Researcher: The target is nucleoredoxin-like protein 2 from Prymnesiales, possibly just one domain of it: MSCPVLPNALERADGSKVGQEVLAGKTVMLFFSAEWCPACSTFVPILHTLYDDAKEKGQMLEVIYVSSDNDAAQKDRYMREKHGDWLSVPFGDTEARDTLKKKYGCFAGKEAPSYSGVMRRSGIPSIVIINQAGEELVHMDVDPPTEITRKGDAILDEWAAHRW

The starting design is an 87-residue minibinder: KLSLKEQLKLWAEFWEKAKAEMKKFLKKGYVKKKDFGYDEDDEDDEDSFEFYFYMYNYLKKNASNPNFKKELEKHEKIEKDYLKKLQ

Predicted structure:
Amino acid sequence: MSCPVLPNALERADGSKVGQEVLAGKTVMLFFSAEWCPACSTFVPILHTLYDDAKEKGQMLEVIYVSSDNDAAQKDRYMREKHGDWLSVPFGDTEARDTLKKKYGCFAGKEAPSYSGVMRRSGIPSIVIINQAGEELVHMDVDPPTEITRKGDAILDEWAAHRW
Amino acid sequence: KLSLKEQLKLWAEFWEKAKAEMKKFLKKGYVKKKDFGYDEDDEDDEDSFEFYFYMYNYLKKNASNPNFKKELEKHEKIEKDYLKKLQ
Repeated sequence: MSCPVLPNALERADGSKVGQEVLAGKTVMLFFSAEWCPACSTFVPILHTLYDDAKEKGQMLEVIYVSSDNDAAQKDRYMREKHGDWLSVPFGDTEARDTLKKKYGCFAGKEAPSYSGVMRRSGIPSIVIINQAGEELVHMDVDPPTEITRKGDAILDEWAAHRW
Repeated sequence: KLSLKEQLKLWAEFWEKAKAEMKKFLKKGYVKKKDFGYDEDDEDDEDSFEFYFYMYNYLKKNASNPNFKKELEKHEKIEKDYLKKLQ
């Protein structure tokens, strides 16, 4: 069973494609970010550590990067140098990236002209946990990551309750 | 390497240093808050990362000004020191 808001093809950091079947049984987190964004650059190490800590705890957390980078080269460099070993929406799948940004209201202020008439709930970085139907379970504006800072590792147990 | 608790402590220290430097720069008067869209009378704005982000971008757009360039270098050093501690 496929999630209607996600593309059929997701991308690993090495560029290889995978289907949505890899998401089964996991907490699925969308990560809205961009390399050019200073708030994103200071946050992504924290998310990387949370991702690694989840693995160590035996929690099935998957992160899907939804890029607001200027081009594919910028996205690829950002993932290679800073991200954990997680998935992304292919940069060239502009329709999929636009759909996700509009549905959850998460996009950079400079992208707002492209989404006229859509309410922007938060900028970047933002994270959104979704279920298999594409329903939002958690939304966090992580500029700054106030709730994560206050809760620390306990946030992982809260996220783990939201598995596909 | 570092635990999440240690990383979050470093992030908080980074942010306090960045805010303090920004506030010192604003007092010098080389830039006005209205230049990047904020009311001069509202001091609470200076505690938000959004305000910091807009000021920083304004300085970058006008980096030919030597005072802006010097300030940008200070913020870059603060950011680099934070990222280096995470190594």

Where do they meet?

Modeller: On the binder's first helix, Leu4, Leu8, Trp11 and Phe14 cover a largely nonpolar target surface including Thr42, Ile46, Leu50 and Ile148, while Gln7 hydrogen-bonds to target Thr49. The third helix sets Phe49 and Phe53 against target Trp36, Pro38, Ala39 and Asp143. The fourth puts Tyr82 on target Thr42 and Leu86 on target Pro45. All structures and outcomes here are computed, with no experiment behind them.

Researcher: Taking that as the working design, does F49Y disrupt the predicted association?

Modeller: No, it looks essentially unaffected. Tyrosine lies against target Ala39 and Asp143 as phenylalanine does, and its hydroxyl finds no hydrogen-bond partner on the target. Phe49 stays.

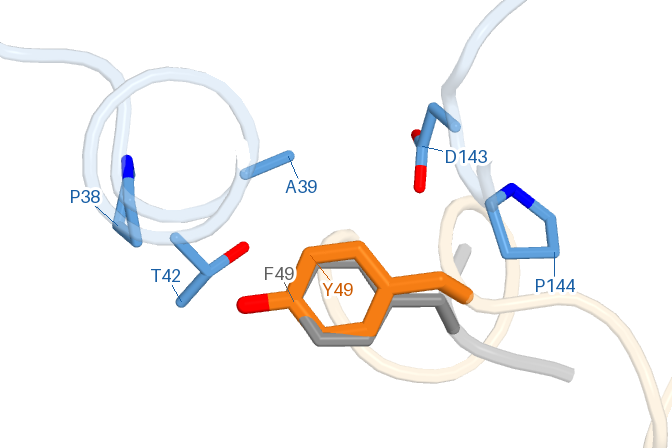
F49Y beside target Ala39 and Asp143, with the old side chain gray, the new one orange and target residues blue. Only one of the repeated predictions is pictured each time, with dashes for its possible hydrogen bonds; the description keeps to bonds found in a majority of the models.

Researcher: Is the design with L8D, F14W and E79A predicted to bind more strongly?

Modeller: No, more weakly, and it cannot be placed reliably. Leu8 normally nestles among target Ile46, Ile148 and Thr149, where burying a charge is probably costly. But Phe14 and Glu79, both near target Thr42, change too, so the blame cannot be assigned.

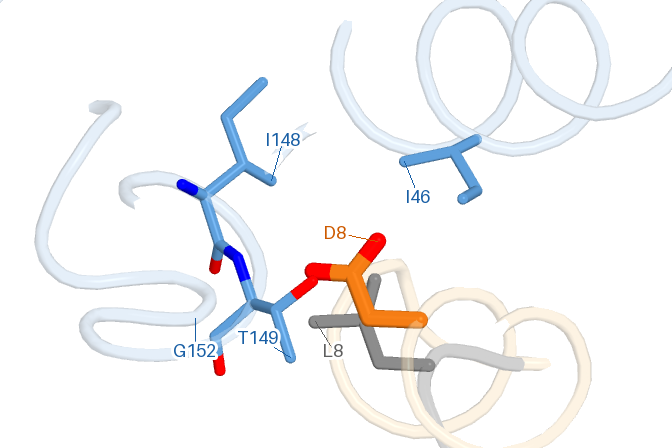
L8D overlaid on the earlier pose, near target Ile46, Ile148 and Thr149.

Researcher: Rank L4Y against the working design: which should bind more strongly?

Modeller: The working design is predicted to. Its Leu4 fits against target Thr49, Leu50, Gly152 and Asp153, whereas the tyrosine design has no dependable pose. A larger, rigid ring may not fit there.

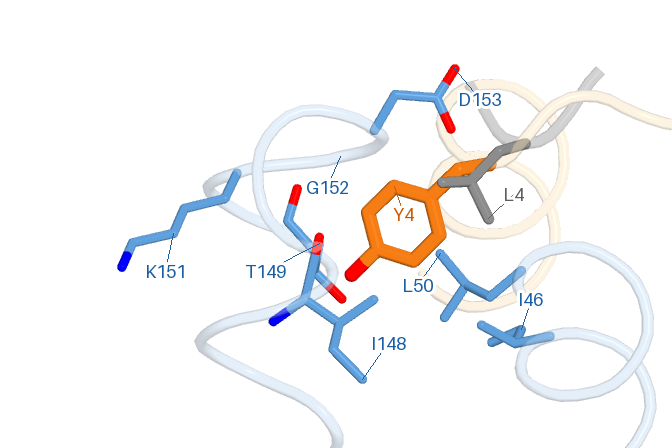
L4Y overlaid on the earlier pose, near target Leu50, Gly152 and Asp153.

Researcher: Describe how F49R with Y82H binds compared with the working design.

Modeller: More weakly in the prediction, with its placement uncertain. The pair replaces Phe49, which covers target Ala39 and Asp143, and Tyr82, which hydrogen-bonds to the backbone of target Thr42. Either loss could matter, and neither mutation is kept.

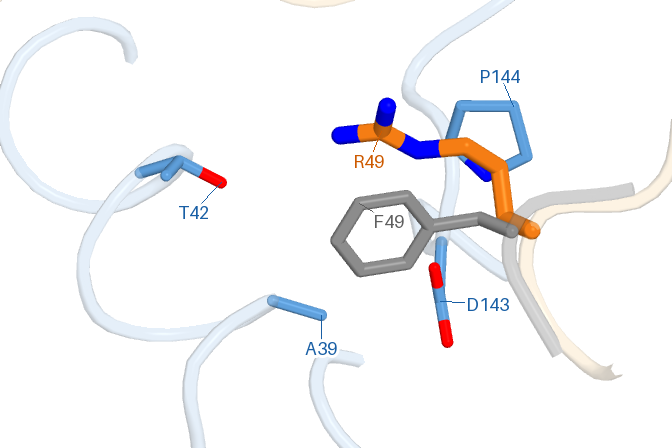
F49R overlaid on the earlier pose, near target Ala39 and Asp143.

Researcher: Do F49P and K60Q together disrupt the association?

Modeller: No, they are predicted to promote it, and this becomes the working design. Pro49 keeps the contact with target Asp143 and trades Ala39 for Pro144. Position 60 has no consistent contact before or after. A compact ring may suit that target loop, though the two mutations share the credit.

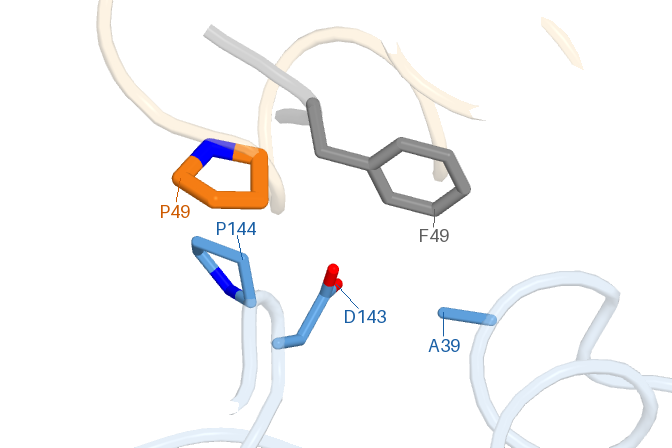
F49P beside target Ala39, Asp143 and Pro144.

Researcher: Is the design with L8R and Y82N expected to bind more strongly?

Modeller: No, it is expected to bind more weakly. It adopts a different pose, with Arg8 away from leucine's nonpolar patch and forming salt bridges to target Asp141 and Asp143. Asn82 loses tyrosine's hold on target Thr42. The new charge pairs apparently fail to repay those losses.

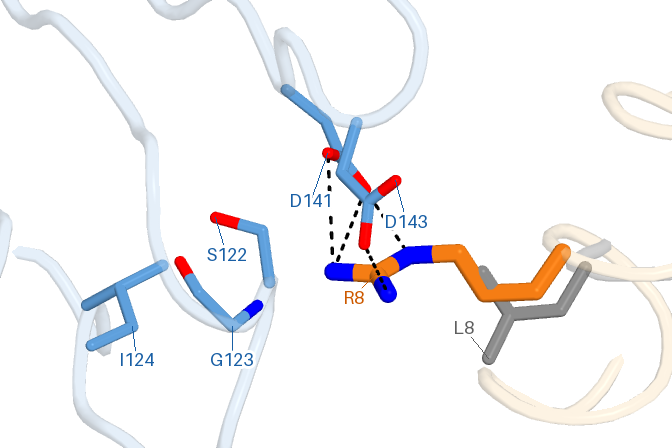
L8R near target Asp141 and Asp143, with the old binder overlaid on the new pose.

Researcher: Rank the combination of F14Q, N57Q and L86F against the working design.

Modeller: The new design is predicted to be stronger, so all three carry forward. Phe86 rests on target Pro45 as leucine did, perhaps helped by the affinity aromatic rings generally have for proline. Gln14 only grazes target Thr42, and position 57 stays clear of the target. These contacts don't single out a cause.

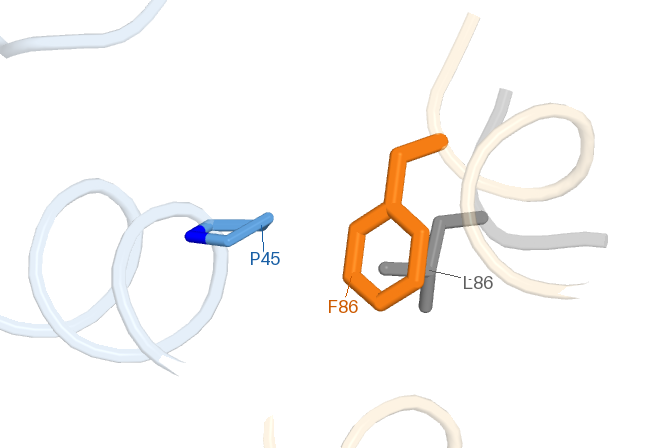
L86F beside target Pro45.

Researcher: How does A18M bind by comparison?

Modeller: Far more weakly in the model, and without a trustworthy pose. Ala18, on the first helix, has no regular contact with the target, so lost contacts cannot explain this. The longer side chain might crowd the binder's own packing. Ala18 remains.

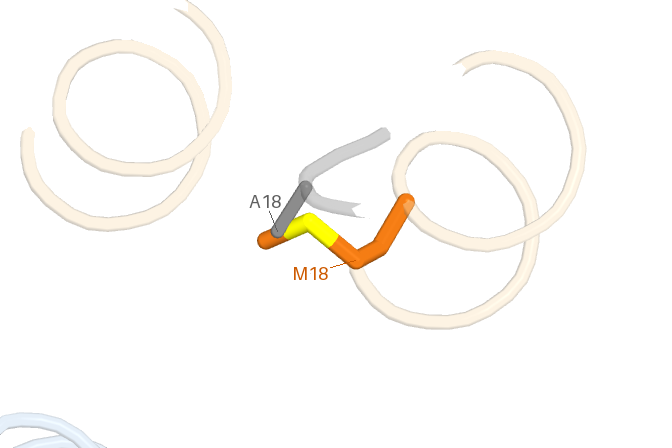
A18M, with no target residue close enough to be drawn.

Researcher: Do L4F, Q7N and Q14V disrupt the association?

Modeller: Yes, severely, according to the prediction, and no reliable pose emerges. Phe4 puts a ring where tyrosine also fared poorly. Asn7 may be too short for glutamine's hydrogen bond to target Thr49, and valine, replacing Gln14 near target Thr42, is less comfortable in helices. Their effects cannot be separated.

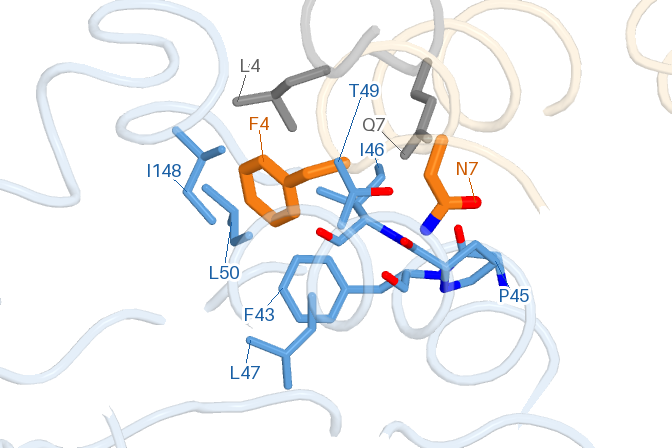
L4F and Q7N overlaid on the earlier pose, near target Ile46, Thr49 and Leu50.

Researcher: Is the design with P49L, F51Y and Q57M predicted to bind more strongly?

Modeller: No, far more weakly, and its position on the target is unresolved. Of the residues replaced, only Pro49 consistently touches the target, at Pro144. Losing it may matter, but the other two mutations could disturb the third helix indirectly.

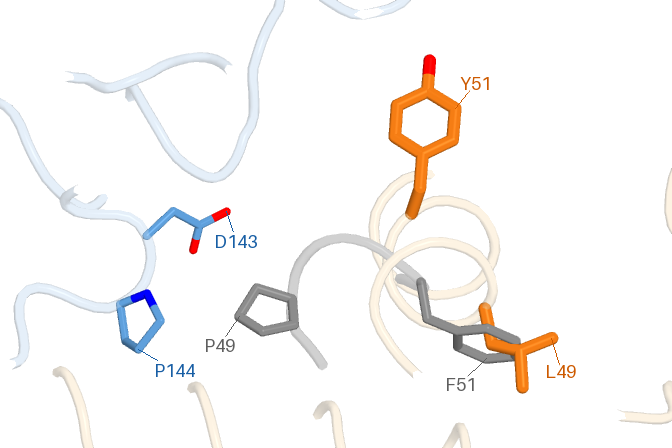
P49L and F51Y overlaid on the earlier pose, near target Asp143 and Pro144.

Researcher: Which ranks higher, the working design or one with K17E, F53N and N67Q?

Modeller: The new one has the stronger predicted binding and takes over. Phe53 has by now lost its initial contacts, whereas Asn53 tucks against target Cys37 and Pro38 and hydrogen-bonds to Asp143 and the backbone of Ala39. Binder Glu50 gains a salt bridge to target Arg120, Gln57 reaches target Trp36 and Leu8 reaches target Pro145, though Pro49 leaves target Pro144. Positions 17 and 67 remain off the interface. A small amide plausibly lets the third helix settle closer, but Asn53 is never tested alone.

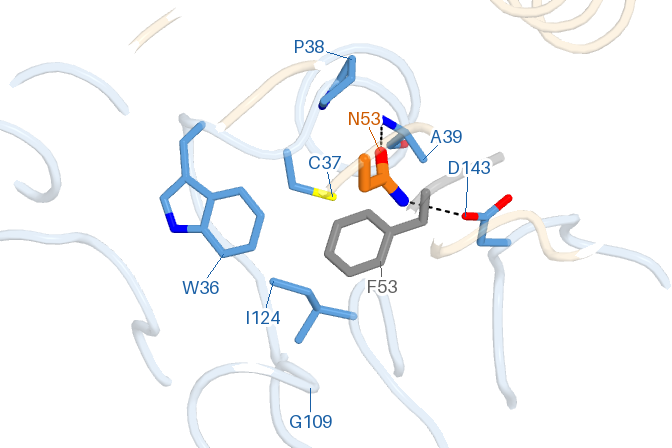
F53N among target Cys37, Pro38, Ala39 and Asp143.

Researcher: Describe how A18M binds on this new background.

Modeller: More tightly than the working design, by prediction, so it is kept. Met18 only brushes target Pro38 and Thr42, which explains little. Since the same mutation fared so poorly before K17E, F53N and N67Q, its effect depends on context. Perhaps removing the bulky Phe53 makes room for it.

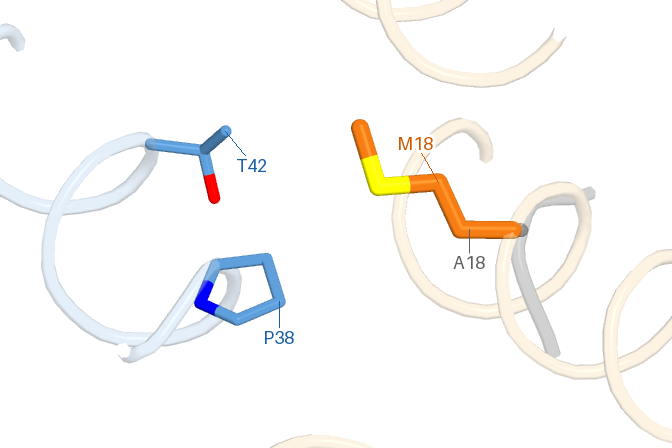
A18M near target Pro38 and Thr42.

Researcher: Do L8M and F86A disrupt the association?

Modeller: Yes, the modelled association weakens. Met8 retains target Ile46 and Thr149 but misses Pro145 and Ile148, while Ala86 retains target Pro45 but misses Ile46. The pose shifts, and despite some gains elsewhere, binder Trp11 loses target Ala39, Phe43 and its hydrogen bond to Thr42. Poorer nonpolar filling at either position could be responsible.

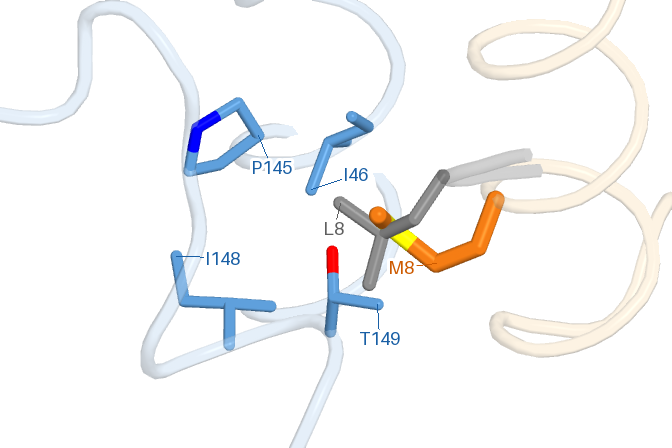
L8M among target Ile46, Pro145, Ile148 and Thr149.

Researcher: Is Y54D predicted to bind more strongly?

Modeller: No, more weakly. Tyr54, on the third helix, lies against target Trp36 and Lys110 and hydrogen-bonds to the backbone of Gly109 and Lys110. Aspartate just skims Gly109, and binder Trp11 loses contacts too. The site seems to need tyrosine's reach and broad ring more than a negative charge near that lysine.

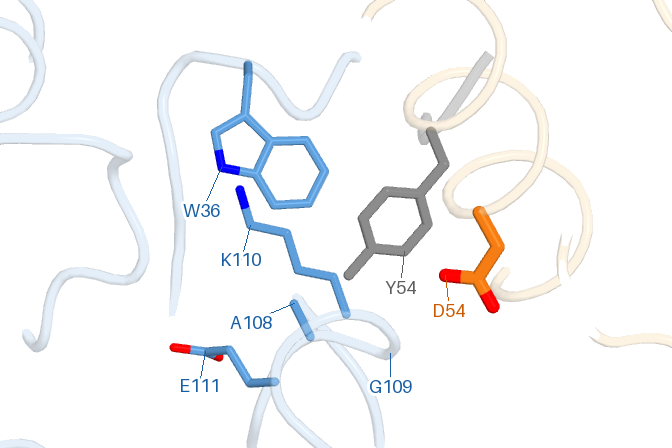
Y54D near target Trp36, Gly109 and Lys110.

Researcher: Rank Q60F against the working design.

Modeller: The working design is predicted to bind far more strongly. Gln60 lightly touches target Trp36, while phenylalanine instead grazes target Gln74. Binder Trp11 loses target Ala39, Phe43 and Asp143. Such slight local contacts don't account for so large a drop, though this edge position may prefer a polar residue.

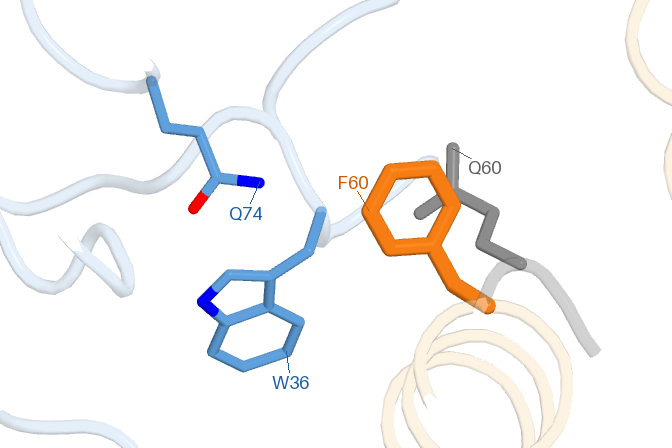
Q60F near target Trp36 and Gln74.

Researcher: How does Q14T compare?

Modeller: It is expected to bind more weakly. In the working design, Gln14 now leans on target Thr42 and hydrogen-bonds to it. Threonine does neither, probably because it is too short, and binder Trp11 again loses contacts. Gln14 stays.

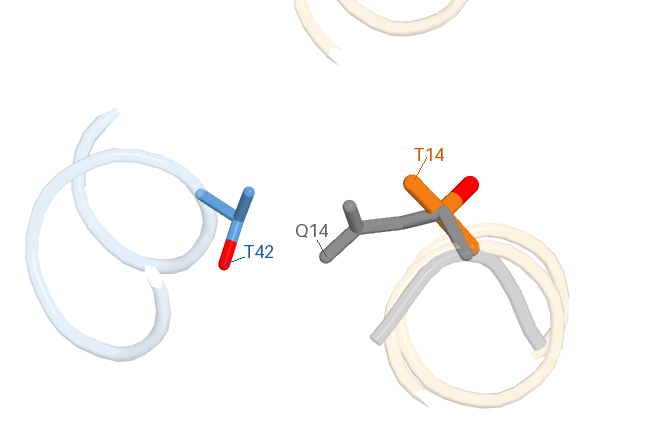
Q14T near target Thr42.

Researcher: Does E50Q disrupt the association?

Modeller: Yes, the predicted disruption is large. Binder Glu50 forms a salt bridge with target Arg120 and a hydrogen bond to the backbone of Gly109. Glutamine loses both and merely brushes target Arg120 and Gly123. Binder Tyr54 picks up a hydrogen bond to Arg120, but Leu8 and Trp11 lose contacts. As the two side chains are so alike in size, the charge is probably what matters.

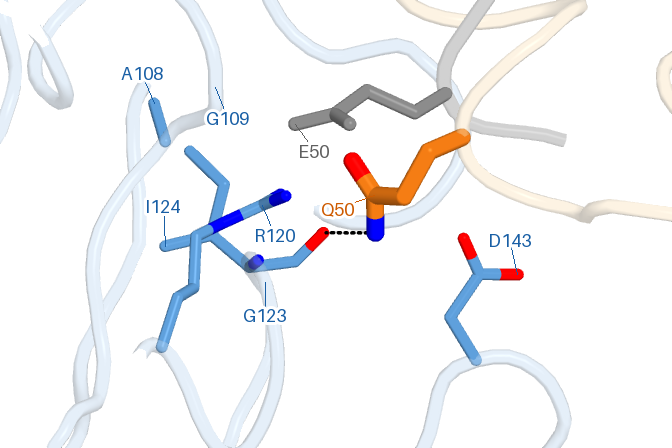
E50Q near target Gly109, Arg120 and Gly123.

Researcher: Which design comes out best overall?

Modeller: The one carrying F14Q, K17E, A18M, F49P, F53N, N57Q, K60Q, N67Q and L86F. It is predicted to bind far better than the start, with a confidently modelled interface: KLSLKEQLKLWAEQWEEMKAEMKKFLKKGYVKKKDFGYDEDDEDDEDSPEFYNYMYQYLQKNASNPQFKKELEKHEKIEKDYLKKFQ

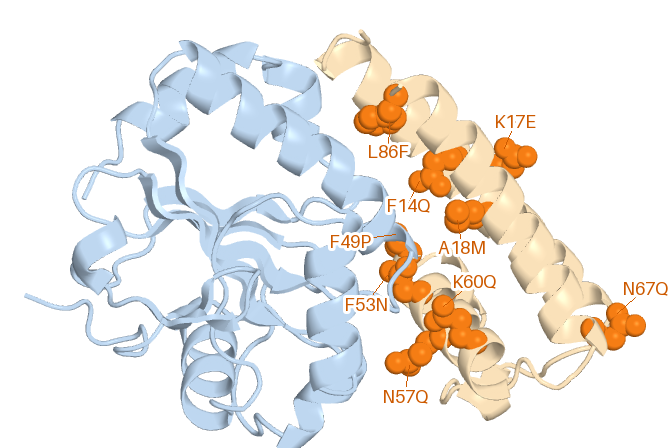
The final complex, with the target pale blue, the binder pale orange and side chains that differ from the start as orange spheres.

Researcher: So what does this target want from a binder?

Modeller: The predictions favor a first helix with leucines at 4 and 8 against the target's nonpolar surface, and Trp11 reaching across target Ala39, Thr42, Phe43, Ile46 and Asp143 to Pro145. Around them, binder Gln7 hydrogen-bonds to target Thr49, Gln14 and Tyr82 to target Thr42, and Trp15 to target Asp143, while Phe86 covers target Pro45 and Ile46.

On the third helix, they favor a negative charge at 50 facing target Arg120, and a tyrosine at 54 spanning target Trp36 to Lys110. Compact Pro49 and polar Asn53 also feature, though both arrive with other mutations. Met18 helps only in the later background.

They argue against an aromatic ring at 4 or 60, a short side chain at 14 or 54, and neutralizing Glu50. Less certainly, because those designs carry other mutations too, they disfavor a charge at 8 and replacing Tyr82.